The starting design is a nanobody that lays its CDR3 loop along a strand of the target, the small ubiquitin-related modifier 2-A-like protein (isoform X1) of the aphid Myzus persicae. All structures and binding effects described here come from computer prediction, not laboratory testing.

Target, possibly one domain of the full protein: MDVRVAPEPGSPITLTVMGPGEYCTQFRMKNTCQFKKLMIAYSNVTRLILESLRFQFEGDIINETDTPYSKNLSDGDMIKVFQPMD

Starting nanobody: EVQLLESGGGLVQPGGSLRLSCAASGRTSSLIAMGWFRQAPGKGREFVATIHIIGGHTYYGDSVKGRFTISRDNSKNTAYLQMNSLRAEDTAVYYCAATTLTSIRVGDERSYQYWGQGTQVTVSS

Residues are numbered sequentially along each chain, without an antibody numbering scheme. In CDR3, binder residues T102, I104 and V106 form backbone hydrogen bonds with target Q26, C24 and E22, while S103 and R105 rest against target Y23. From CDR2, H52, I54, H57 and Y59 cover neighboring surface that includes target T14, T16, M18 and M78. CDR1 contributes I32, against target Q26.

## Design 1: I54L and I104F

Do I54L and I104F together move binding up, down, or leave it flat?

Result: Up, the prediction says. L54 keeps target T14 and reaches the loop at D75 and G76, giving up a backbone hydrogen bond to Q26. F104 retains its backbone bond with target C24 and now packs against it too, while binder H57 loses touch with T16. Added packing may explain the gain, though neither substitution can be credited alone. This becomes the parent sequence.

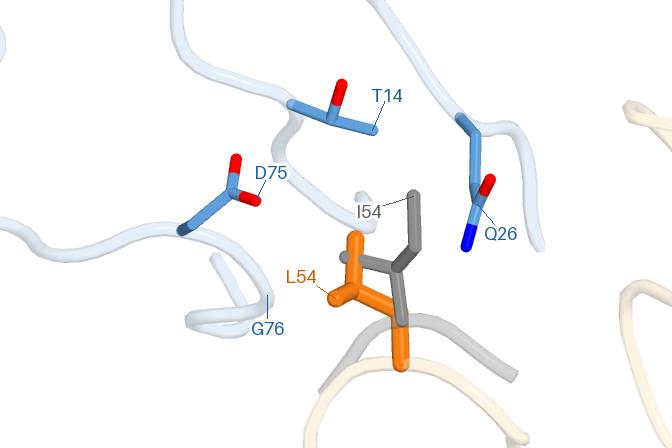
I54L near target T14, Q26, D75 and G76, with the old side chain gray, the new one orange and target residues blue. Throughout, dashed lines are the polar contacts of just the one model drawn; the text goes by what most predictions agree on, which may be fewer bonds.

## Design 2: V106P

Does binding get better or worse with V106P in CDR3?

Result: Most likely neither, as modelled. Proline has no backbone NH to donate, and the hydrogen bond with target E22 disappears. Binder residues P106 and Y59 both gain packing against target C24, which may compensate. The parent keeps V106.

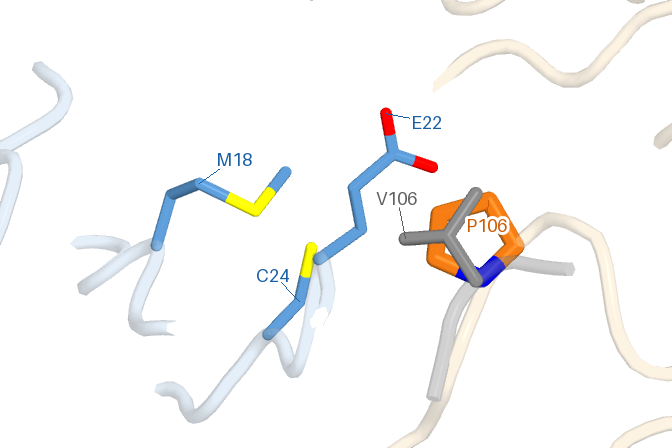
V106P beside target M18, E22 and C24.

## Design 3: S103T

Is the interaction likely to be reinforced by S103T?

Result: No, it is predicted to be undermined. Threonine preserves serine's hydrogen bond to target T25 and its packing on Y23 and T25. It also reaches V45 in the target's helix, and binder V106 picks up M18. These added contacts don't explain the loss, though the extra methyl may crowd a tight site. S103 stays.

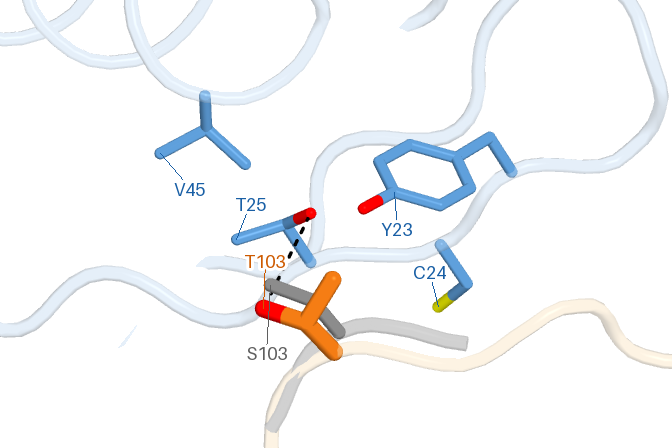
S103T among target Y23, C24, T25 and V45.

## Design 4: L54H and R105V

Up, down, or flat: how do L54H and R105V affect binding?

Result: Down, by prediction. H54 trades packing on target G76 for a hydrogen bond to D75. The short V105 loses arginine's hydrogen bond to the target's G21 backbone and only grazes Y23. Binder T102 gains a backbone hydrogen bond to T25, but the pair is dropped, with either substitution possibly responsible.

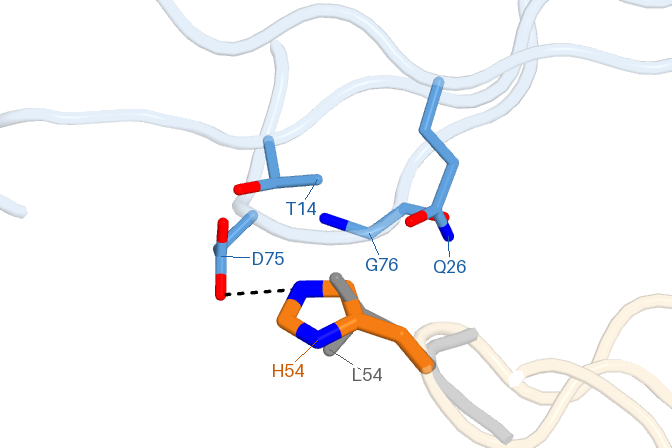
L54H near target T14, Q26, D75 and G76.

## Design 5: I32H

Does binding to the target get worse or better with I32H in CDR1?

Result: Worse, most likely, according to the model. Histidine still packs against target Q26 and adds a hydrogen bond to it, so the contacts offer no clear explanation. Perhaps that bond fails to repay the cost of pulling polar groups out of water. I32 is retained.

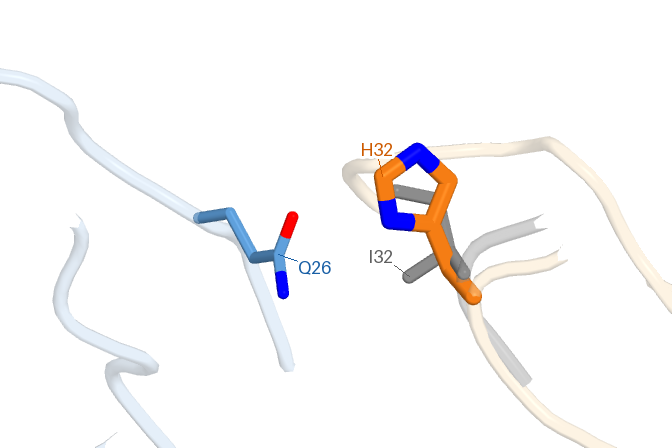
I32H next to target Q26.

## Design 6: S103V

Is S103V likely to strengthen the interaction?

Result: No, it is expected to weaken it greatly. Valine reaches target V45 but loses both the Y23 contact and the T25 hydrogen bond, while binder V106 gains packing on E22. Valine resembles threonine with a methyl in place of the hydroxyl, so its larger penalty suggests the hydroxyl matters. The parent is unchanged.

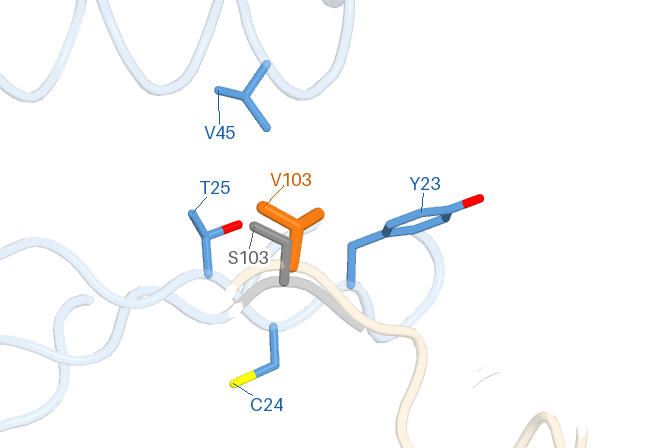
S103V among target Y23, C24, T25 and V45.

## Design 7: T102P and S103K

With T102P and S103K, is binding up, down, or flat?

Result: Far down in the prediction. P102 keeps the backbone hydrogen bond with target Q26, presumably through its carbonyl. K103 packs on target Y23, T25 and V45 but lacks the T25 hydrogen bond. A long, charged side chain may fit poorly here, although proline's rigidity could also contribute. Neither is kept.

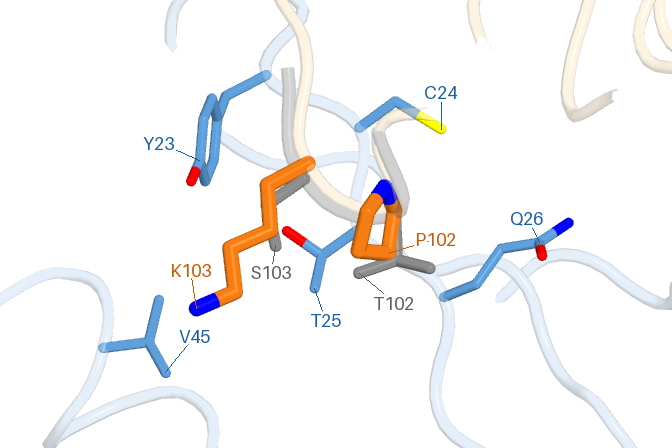
T102P and S103K alongside target Y23 to Q26 and V45.

## Design 8: S103L and R105S

Does binding improve or worsen with S103L and R105S?

Result: It is predicted to be much worse. The model cannot place this nanobody reliably, so its new contacts are unknown. The pair replaces the side chains that hydrogen bond to target T25 and G21 and pack on Y23, which may remove too much support for CDR3. Both are discarded.

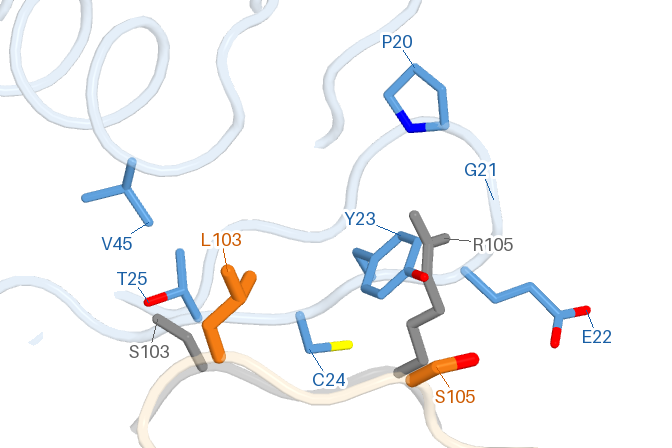
S103L and R105S with target P20 to T25 and V45.

## Design 9: R105Y

Is the interaction likely to be reinforced by R105Y?

Result: No, the model has it undermined. Tyrosine packs against target Y23, as arginine does, but makes no hydrogen bond to the G21 backbone. Arginine's flexible chain and hydrogen-donating tip seem better suited to doing both jobs. R105 stays.

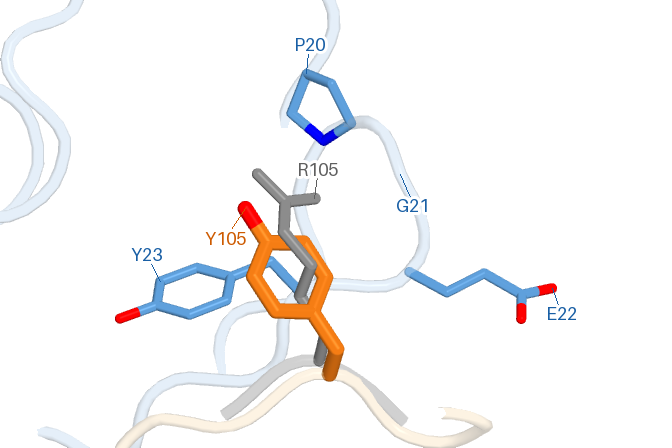
R105Y beside target P20, G21, E22 and Y23.

## Design 10: Y59F

Up, down, or flat: what does Y59F in CDR2 do to binding?

Result: Up, as computed. The ring keeps target M18 and M78 and adds E22 and C24, although binder F104 stops packing on C24. Tyrosine's hydroxyl has no hydrogen bond to the target, and removing it may let the ring settle better against this largely nonpolar patch. Y59F joins the parent sequence.

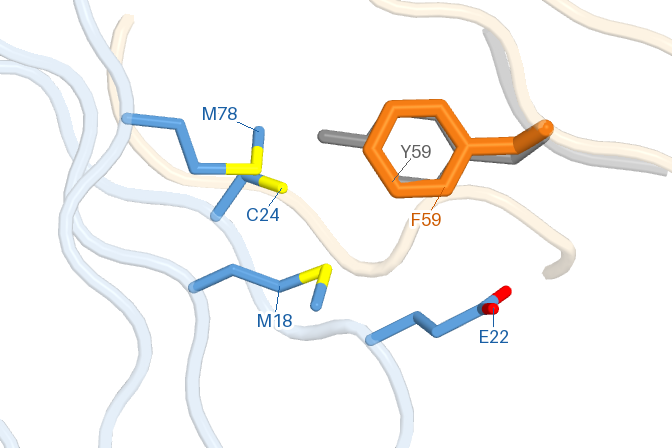
Y59F against target M18, E22, C24 and M78.

## Design 11: S103T with F59 in place

In this new parent, does binding get worse or better with S103T?

Result: Much worse, the model predicts. T103 again holds the hydrogen bond to target T25 and reaches V45. Binder F104 regains C24, but F59 loses its new contacts with E22 and C24. The extra bulk may shift the nanobody enough to disturb packing elsewhere. Serine remains.

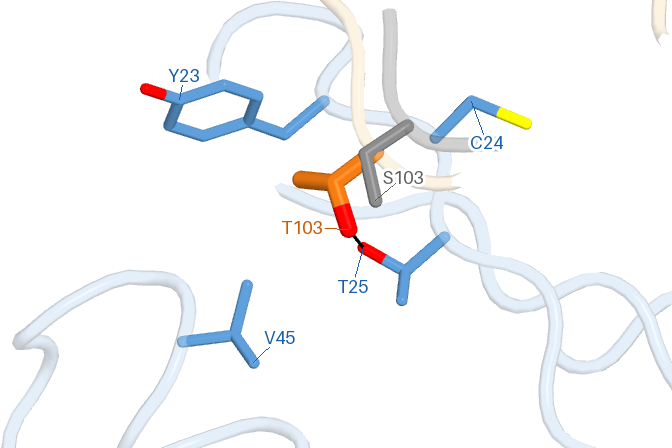
S103T with target Y23, C24, T25 and V45.

## Design 12: L54I and S103G

Are L54I and S103G likely to reinforce the interaction?

Result: No, they are predicted to undermine it severely. I54 keeps target T14 but loses D75 and G76. With no side chain, G103 forfeits the T25 hydrogen bond and hardly meets the target strand. Binder F59 also loses E22 and M78. Both sites seem underfilled, but their effects cannot be separated. The parent stands.

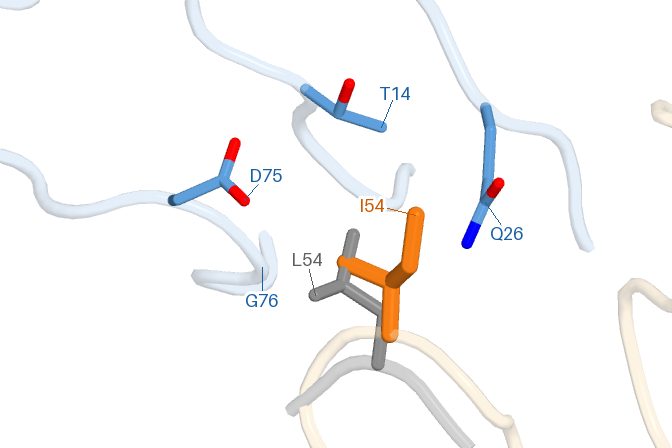
L54I near target T14, Q26, D75 and G76.

## Design 13: L54H

Does L54H alone send binding up, down, or leave it flat?

Result: Down, in the model. Histidine keeps target T14 and hydrogen bonds to D75, but gives up leucine's packing on D75 and G76. A nonpolar fit against this loop appears to be worth more than the polar bond. L54 stays.

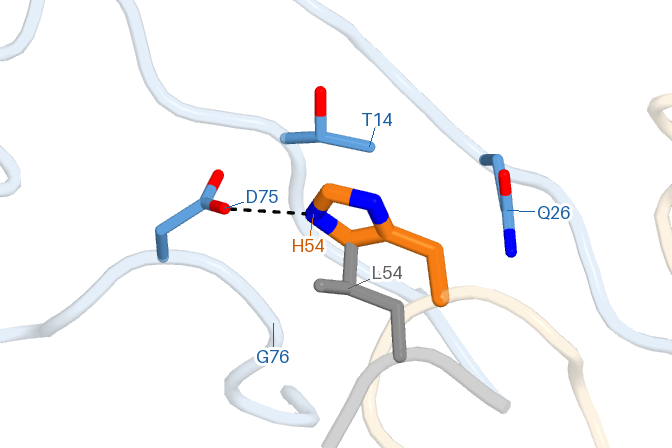
L54H beside target T14, Q26, D75 and G76.

## Design 14: R105N

Is binding worse or better with R105N?

Result: Worse, most likely, going by the prediction. In this parent, arginine hydrogen bonds to the backbone of both target P20 and G21. Asparagine keeps the Y23 contact but makes neither bond, probably because it is too short. R105 is kept.

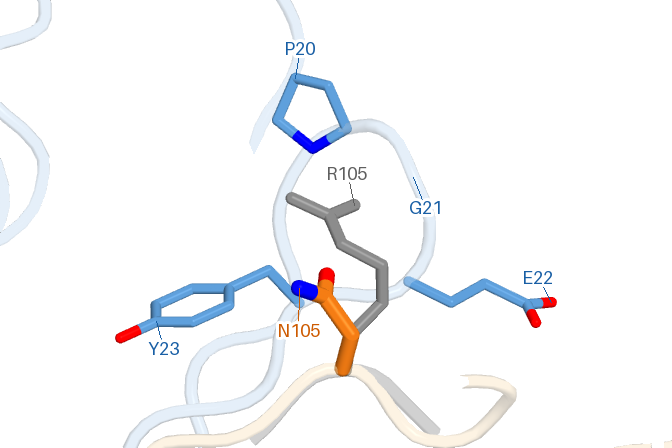
R105N near target P20, G21, E22 and Y23.

## Design 15: H52F

Is H52F, in CDR2, likely to reinforce the interaction?

Result: Yes, it is predicted to do so. Histidine packs only on target C24 in this parent, whereas phenylalanine also reaches T16. With no hydrogen bond to the target to sacrifice, a larger, less polar ring plausibly covers this surface better. H52F enters the parent sequence.

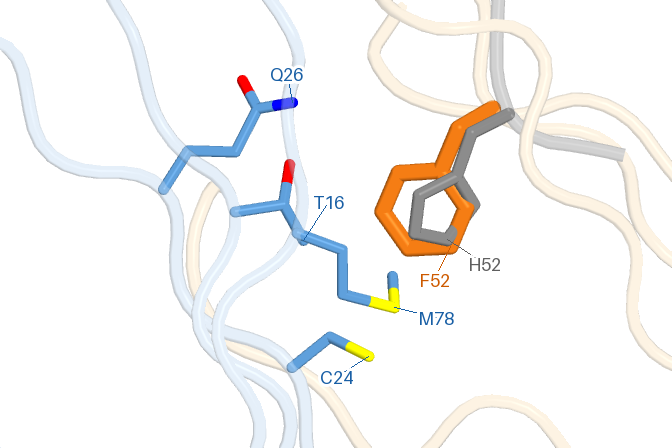
H52F among target T16, C24, Q26 and M78.

## Design 16: S29F

Up, down, or flat: how does S29F in CDR1 affect binding?

Result: Flat, as modelled. Neither serine nor phenylalanine makes lasting contact with the target, so the added ring apparently has nothing to pack against. S29 stays.

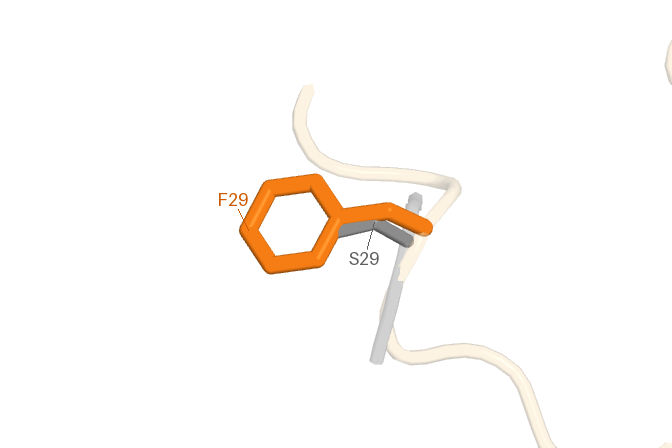
S29F, with no target residue close enough to be drawn.

## The final design

The best overall is design 15, which carries H52F, I54L, Y59F and I104F. It is predicted to bind far better than the starting nanobody, and its interface is modelled with confidence.

Final nanobody: EVQLLESGGGLVQPGGSLRLSCAASGRTSSLIAMGWFRQAPGKGREFVATIFILGGHTFYGDSVKGRFTISRDNSKNTAYLQMNSLRAEDTAVYYCAATTLTSFRVGDERSYQYWGQGTQVTVSS

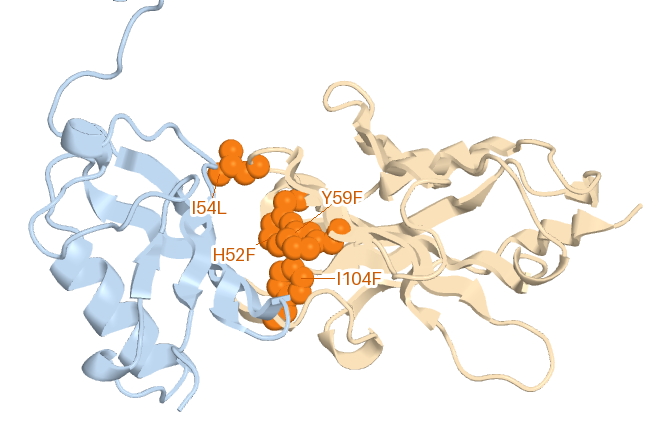
The final complex, with the target pale blue, the binder pale orange and the side chains that differ from the start as orange spheres.

## What this target wants

The predictions favor a CDR3 whose positions 102, 104 and 106 pair through the backbone with target Q26, C24 and E22, although proline is tolerated at 106. Position 103 needs serine's small size and hydroxyl for target T25. Position 105 does best with arginine, which packs on target Y23 while reaching the G21 backbone.

Beside that strand, they favor nonpolar side chains: F52 over target T16 and C24, F59 over M18, E22 and M78, L54 between T14 and the D75–G76 loop, and I32 against Q26. Binder H57 supplies a hydrogen bond to the G76 backbone. F104 and L54 were gained together, so their separate shares are unknown.

The predictions argue against extra bulk at 103, losing arginine's backbone bond at 105, and histidine at 32 or 54, even when it adds a hydrogen bond. Enlarging position 29, away from the interface, brings no predicted benefit.